The target is the HicB-like antitoxin of toxin-antitoxin system domain-containing protein from Microbulbifer.

Target sequence: MRYPVVVHNIEYAGFGAIAPDLPHCHCHAETLDETLQKMAETIFQRLEDFHAAGESPPPGGDIDALRKNPAYAGGIWAMIDVDHEQPAPNSNS

Starting nanobody, numbered sequentially along its chain: QLQLVESGGGLVQAGGSMRLSCAASRNVIMDVGGWHRQAPGKQRELVAKISGSITKYADSVKGRFTISRDNTKNTVYLQMNSLKVEDTAVYYCAAVIEGELRSYWGQGTQVTVSS

Predicted complex (target, then binder):
Amino acid sequence: MRYPVVVHNIEYAGFGAIAPDLPHCHCHAETLDETLQKMAETIFQRLEDFHAAGESPPPGGDIDALRKNPAYAGGIWAMIDVDHEQPAPNSNS
Amino acid sequence: QLQLVESGGGLVQAGGSMRLSCAASRNVIMDVGGWHRQAPGKQRELVAKISGSITKYADSVKGRFTISRDNTKNTVYLQMNSLKVEDTAVYYCAAVIEGELRSYWGQGTQVTVSS
Repeated sequence: MRYPVVVHNIEYAGFGAIAPDLPHCHCHAETLDETLQKMAETIFQRLEDFHAAGESPPPGGDIDALRKNPAYAGGIWAMIDVDHEQPAPNSNS
Repeated sequence: QLQLVESGGGLVQAGGSMRLSCAASRNVIMDVGGWHRQAPGKQRELVAKISGSITKYADSVKGRFTISRDNTKNTVYLQMNSLKVEDTAVYYCAAVIEGELRSYWGQGTQVTVSS
């Protein structure tokens, strides 16, 4: 599954990132590489949360639409692909 | 609309202790809390940073300063022990709020260490 992620360099605080299409899907780390790795882990955990609740996660949104939100101005956009094939207890797909 | 307010600065004798506090103006979760300082004629430098359970300190303050956080009060603290004249500076609080991609800064508080 693929999700857009926006990453900002935050002066004196390292890097922060958000996956806008998933609830509570954000992280912070000291380097860009650490931040992207934590985002992949965080996205995986959010997908686990949906499957554990017996729900389908929202799909990744359109980067072009997401970039219009001024909250993400000046950020670097990446697509993160998360392989989430572990079945939830009630998954049928 | 979020403000960080520093308190606890002032004059202290060398070898003394002082505690700085930094409170957010509303109920927030700080992903990163930090203290920086700037002495006259020097660049601003990181003193201490806390992110989750991980702390980082400038080498010059390790073993003497302790950063901590009280989540119930939206406050980050800097306990400064064994103060030296070289610790004299304006101390600035900084924070990154959960779900936001920017830092917030306080106005600074003066710490003066006299011999």

All structures and binding effects here are computed predictions, not laboratory measurements.

Basically, the first mutation, Leu101Thr, pushes predicted binding downward. In the starting design, Leu101 of the binder's CDR3 loop rests against the target's His8, Gly16, Ala17 and Ile18. Threonine is shorter and more polar, so it probably covers this largely nonpolar strand surface less well, although the candidate yields no reliable structure to check.

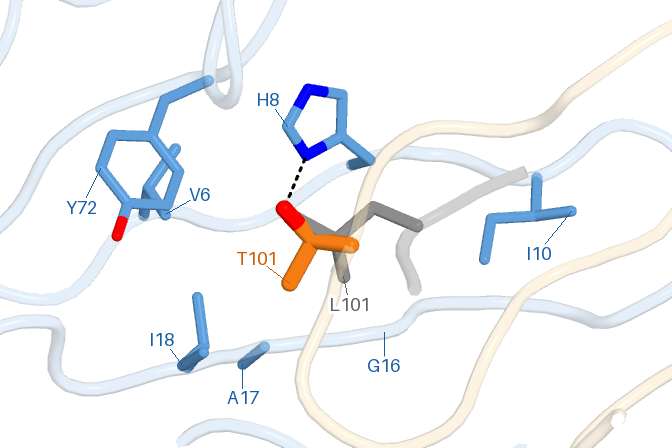
Leu101Thr, with the old side chain in gray, the new one in orange, and target residues including His8, Gly16, Ala17 and Ile18 in blue. Throughout, dashed lines are the polar contacts of just the one model drawn; the text counts only contacts that most of the models share.

In the computational screen, Leu101Tyr is predicted to weaken binding relative to the start. An aromatic ring may fit poorly where leucine lies between the target's His8 and Ile18, but this complex is also too uncertain to interpret.

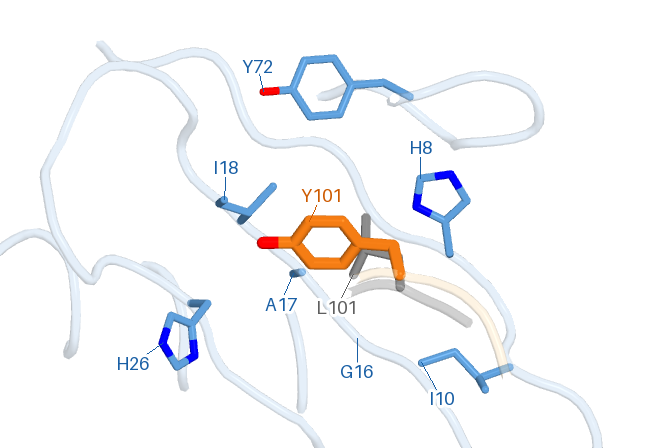
Leu101Tyr near the target's His8, Ile18 and Tyr72.

Against the target, the Lys49Tyr form is expected to perform on a par with the start. This CDR2 position gives up a salt bridge to the target's Glu30 and instead lays a ring against Tyr12, Ala13 and His28. Elsewhere, binder Leu46 and Ala94 gain contact with Tyr12. The added packing may offset the lost charge pair, and the mutation is not kept.

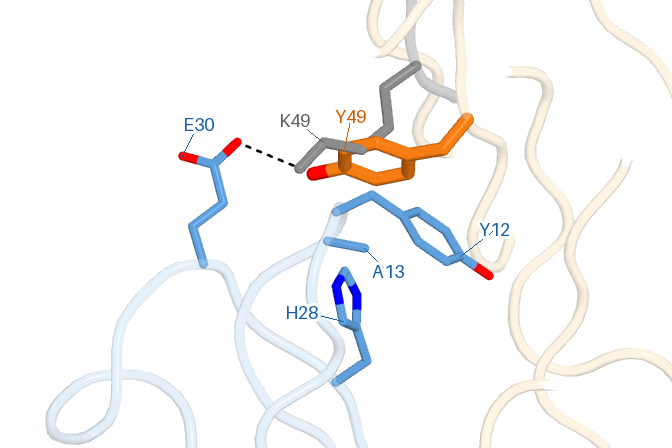
Lys49Tyr with the target's Tyr12, Ala13, His28 and Glu30.

For the Val96Met variant, the computed strength of binding shrinks. Val96 in CDR3 sits against the target's Ile10, a pairing of branched hydrophobic side chains. Methionine is longer and more flexible and may fit less neatly, though its placement cannot be modelled with confidence.

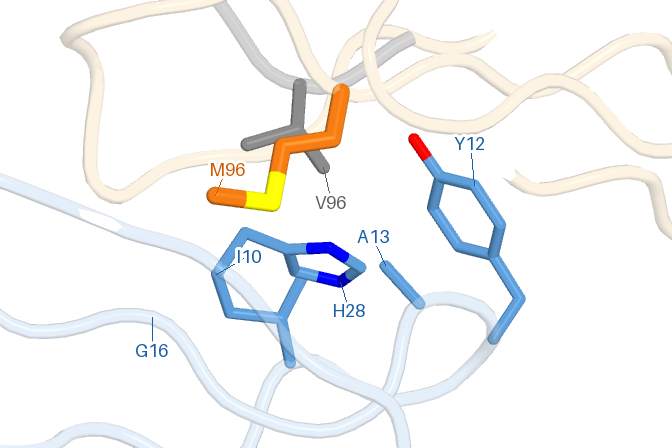
Val96Met beside the target's Ile10, Tyr12 and Ala13.

Lys49Ser pushes predicted binding below that of the start, and no dependable bound structure emerges. Serine offers neither lysine's charge for the target's Glu30 nor tyrosine's broad packing surface, which suggests that position 49 needs to reach the target in some way.

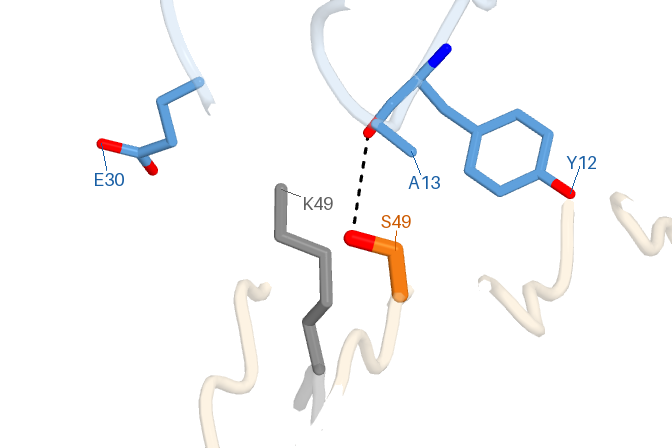
Lys49Ser with the target's Tyr12, Ala13 and Glu30.

Leu101Ile is predicted to weaken binding, so the start remains the best design so far. How isoleucine meets the target's His8 and Ile18 is unresolved. Because it matches leucine in size and greasiness but branches nearer the backbone, shape appears to matter here as well as hydrophobicity.

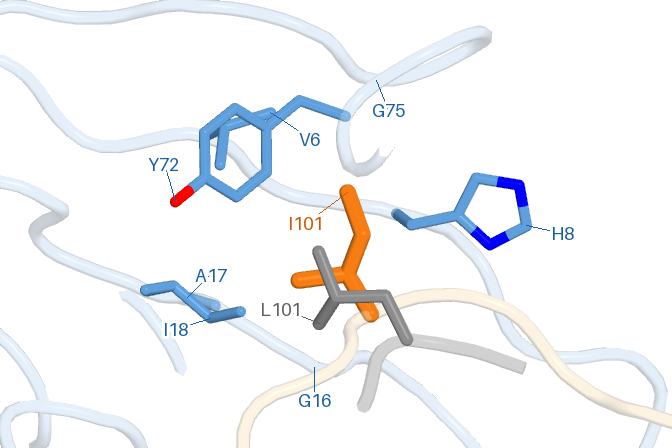
Leu101Ile among the target's His8, Gly16, Ala17 and Ile18.

The Ser51Arg form is modelled to bind better than the start. Ser51 in CDR2 only grazes the target's His28, whereas arginine lies along His28 and Ala29, hydrogen-bonds to the backbone of Ala13 and forms a salt bridge with Glu30. Binder Val32, Leu46 and Lys49 also settle against the target's Tyr12. Length and positive charge seem to let arginine use surface that serine cannot reach. Ser51Arg is carried forward.

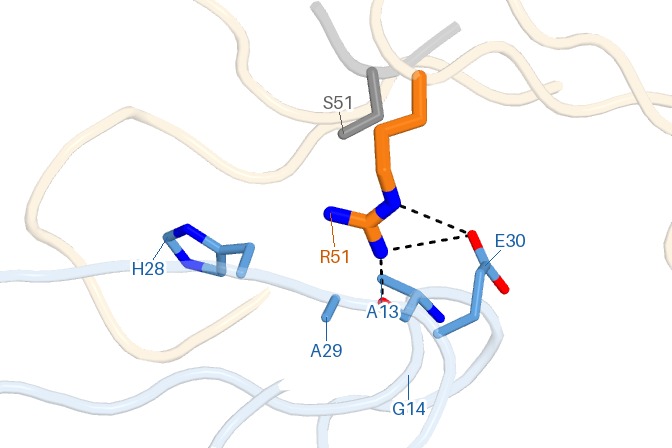
Ser51Arg with the target's Ala13, His28, Ala29 and Glu30.

For the candidate combining Leu101Tyr and Arg102Tyr, predicted binding falls short of the Arg51 design. Tyr101 keeps contact with the target's His8 and Ile18, but trades Gly16 and Ala17 for Tyr72 and a hydrogen bond to the Ala71 backbone. Position 102 only brushes Ile10 with either residue, and a salt bridge from binder Arg44 to target Glu11 disappears. The result agrees with Leu101Tyr alone, leaving the effect of Arg102Tyr unknown.

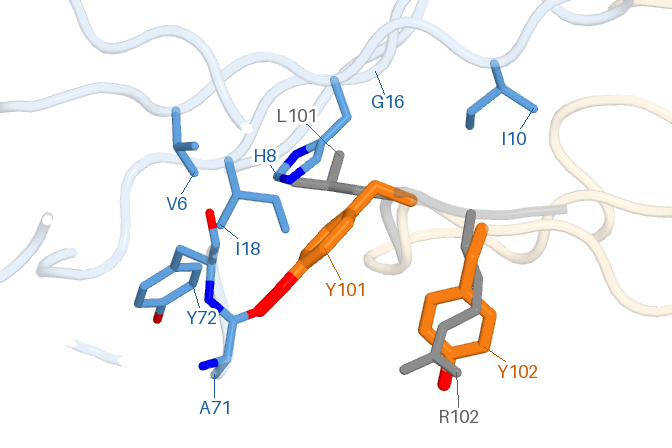
Leu101Tyr and Arg102Tyr near the target's His8, Ile10, Ile18, Ala71 and Tyr72.

Put simply, Ser103Phe drives predicted binding sharply downward. Ser103 in CDR3 makes only glancing contact with the target's Ile10 and Tyr12. There may be no room for a phenyl ring, but without a trustworthy structure that remains a guess.

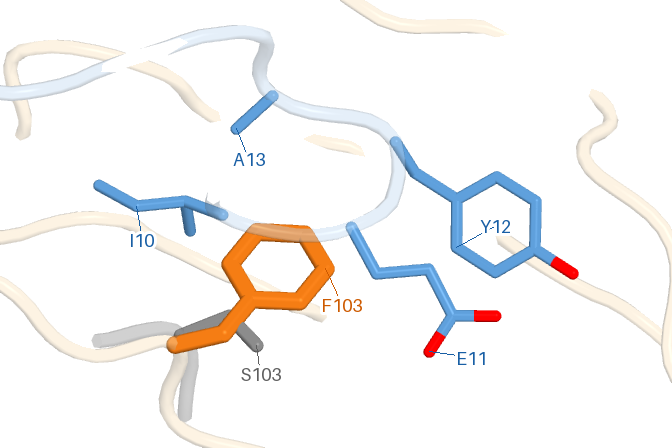
Ser103Phe beside the target's Ile10, Glu11 and Tyr12.

In the screen, Arg51Phe is predicted to weaken binding greatly. Its binding geometry is uncertain, but phenylalanine cannot reproduce arginine's salt bridge to the target's Glu30 or its hydrogen bond to Ala13. Those polar interactions probably matter more than bulk.

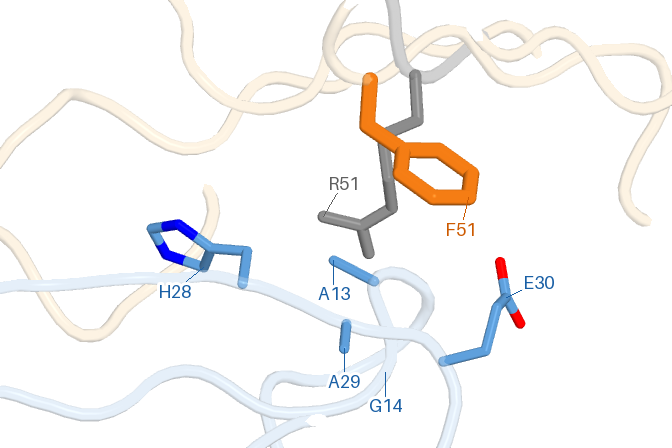
Arg51Phe with the target's Ala13, His28, Ala29 and Glu30.

The Gly99Ile form is expected to perform far worse than the best design so far. Gly99 in CDR3 skims the target's Ile18, His26 and His28, and the isoleucine candidate cannot be placed reliably. Glycine may allow a backbone turn or a close approach that a branched side chain prevents.

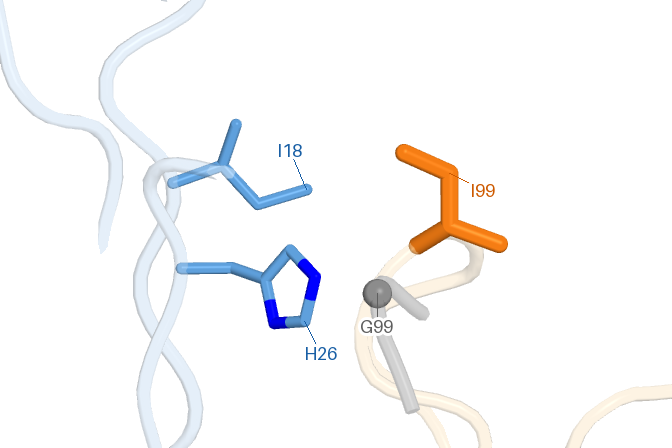
Gly99Ile near the target's Ile18 and His26.

For the Asp31Val variant, the predicted strength of binding grows. Both residues at this CDR1 position lean on the target's His28, and binder Arg51 now also packs against Glu30. Valine may help by offering a nonpolar face to the histidine ring, avoiding the cost of partly burying a charge. Asp31Val joins Ser51Arg in the best design so far.

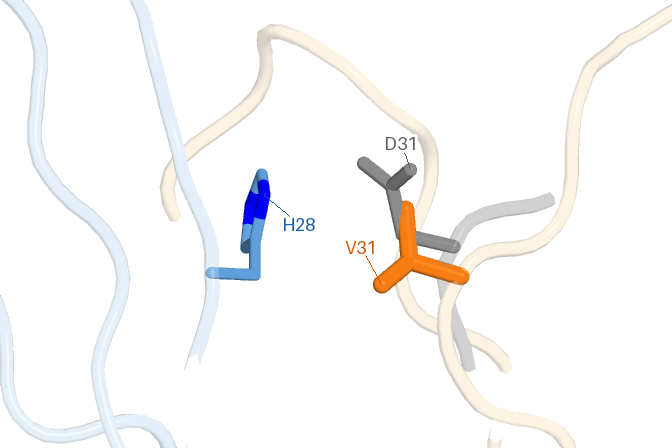
Asp31Val beside the target's His28.

Together, Lys49Arg and Leu101Thr push computed binding steeply downward. Arg49 preserves lysine's interactions with the target's Tyr12 and Glu30, while Thr101 keeps leucine's partners and adds a hydrogen bond to His8. Binder Val96 loses touch with target Ala13, but the contacts hardly explain so large a drop. Leu101Thr is unfavorable alone in the starting design, and the share of Lys49Arg cannot be separated.

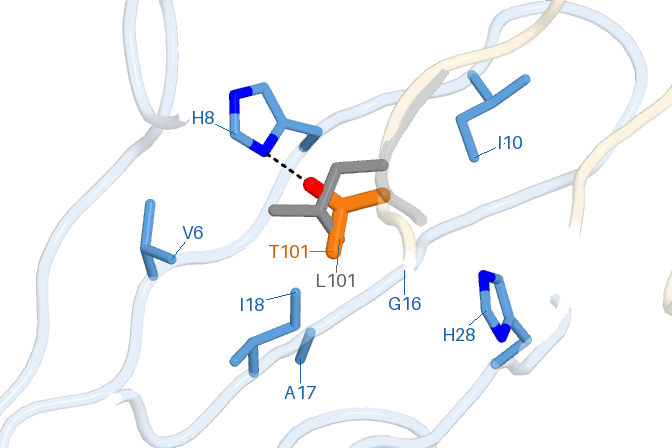
Leu101Thr among the target's His8, Gly16, Ala17 and Ile18.

Val32Thr is predicted to weaken binding. This CDR1 residue still touches the target's Tyr12 and Ala13, but binder Arg51 loses its hydrogen bond to the Ala13 backbone. Threonine has nearly the shape of valine, so the likely cause is a hydroxyl replacing a methyl group in a nonpolar contact.

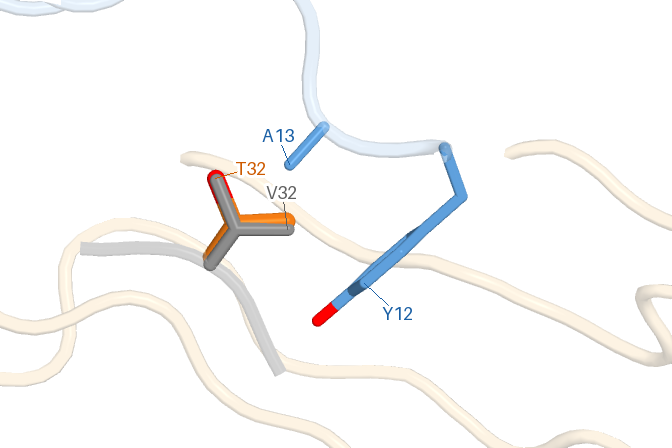
Val32Thr with the target's Tyr12 and Ala13.

Against the target, the form with Glu98Asp and Ser103Ala is predicted to outperform the best design so far. In CDR3, Glu98 simply rests on the target's His26, whereas the shorter aspartate also hydrogen-bonds to it. The backbone hydrogen bond to target His28 shifts from binder Glu100 to Gly99. Ala103, like serine, scarcely meets Ile10 and Tyr12. A better seated loop is a plausible explanation, though neither mutation is tested alone. Both are carried forward.

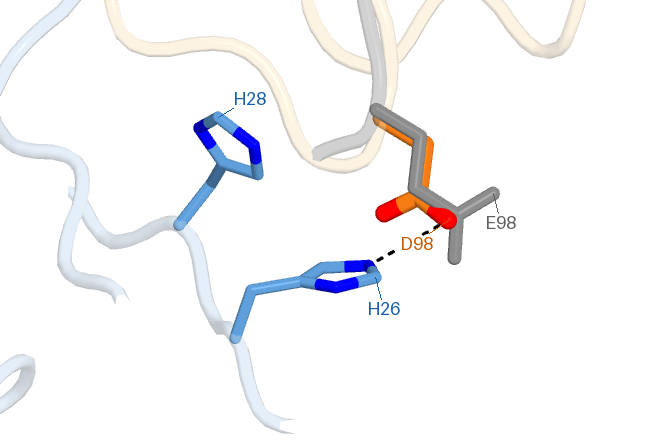
Glu98Asp with the target's His26 and His28.

For the variant with Val32Trp and Arg51His, modelled binding strength shrinks dramatically. Trp32 keeps valine's partners and extends to the target's His28. His51 hydrogen-bonds to His28 but gives up arginine's links to Glu30 and the Ala13 backbone, while binder Leu46 and Lys49 lose their hold on Tyr12. Both the missing arginine and crowding by tryptophan could contribute.

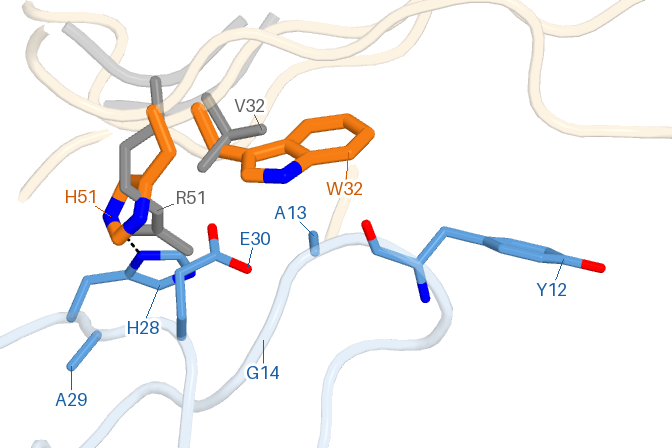
Val32Trp and Arg51His near the target's Tyr12, Ala13, His28 and Glu30.

Basically, Asp98Glu with Ala103Pro moves predicted binding downward. With glutamate restored, the hydrogen bond to the target's His26 vanishes, and the backbone bond to His28 returns from binder Gly99 to Glu100. Pro103 gains packing against target Ile10 but also restricts the backbone. The reversal supports a role for Asp98, although proline may carry its own cost, and neither mutation is kept.

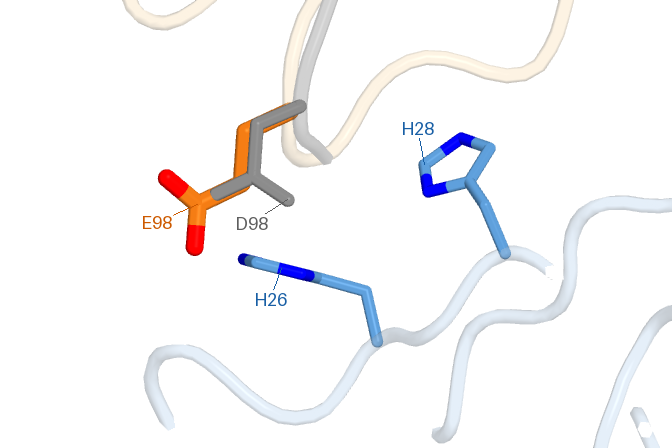
Asp98Glu with the target's His26 and His28.

The best design overall carries Asp31Val, Ser51Arg, Glu98Asp and Ser103Ala. It is predicted to bind far better than the start, with moderate confidence in the modelled interface.

Final sequence: QLQLVESGGGLVQAGGSMRLSCAASRNVIMVVGGWHRQAPGKQRELVAKIRGSITKYADSVKGRFTISRDNTKNTVYLQMNSLKVEDTAVYYCAAVIDGELRAYWGQGTQVTVSS

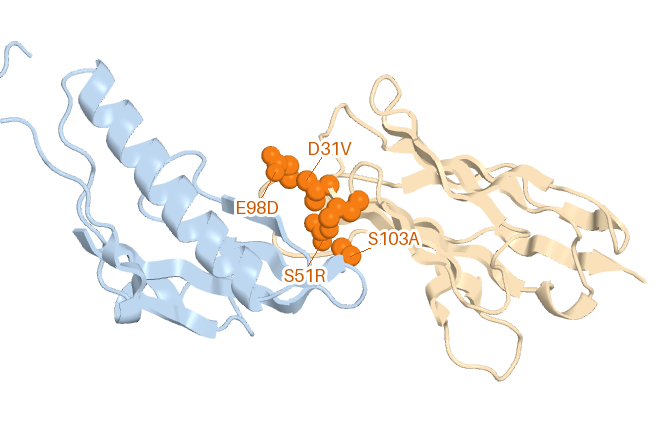
The whole final complex, with the target in pale blue, the binder in pale orange and side chains that differ from the start as orange spheres.

For this target, the predictions favor a binder with long, positively charged CDR2 side chains facing the target's Glu30. Arg51 supplies that charge and reaches the Ala13 backbone, while Lys49 links Glu30 and Tyr12, although tyrosine at 49 does about as well in the starting design. They also favor modestly sized hydrophobic residues: binder Val31 on target His28, Val32 on Tyr12 and Ala13, Val96 on Ile10 and Ala13, and Leu101 on the patch formed by His8, Gly16, Ala17 and Ile18. Framework His36 and Leu46 and the backbone of Ala94 and Ala95 further hold the target's Tyr12. In CDR3, the preferred combination has Asp98 bonding to the target's His26, Gly99 beside His28 and a small residue at 103.

The predictions argue against replacing Leu101, even with isoleucine, and against serine at 49, phenylalanine at 51, threonine at 32, methionine at 96 and bulky side chains at 99 or 103.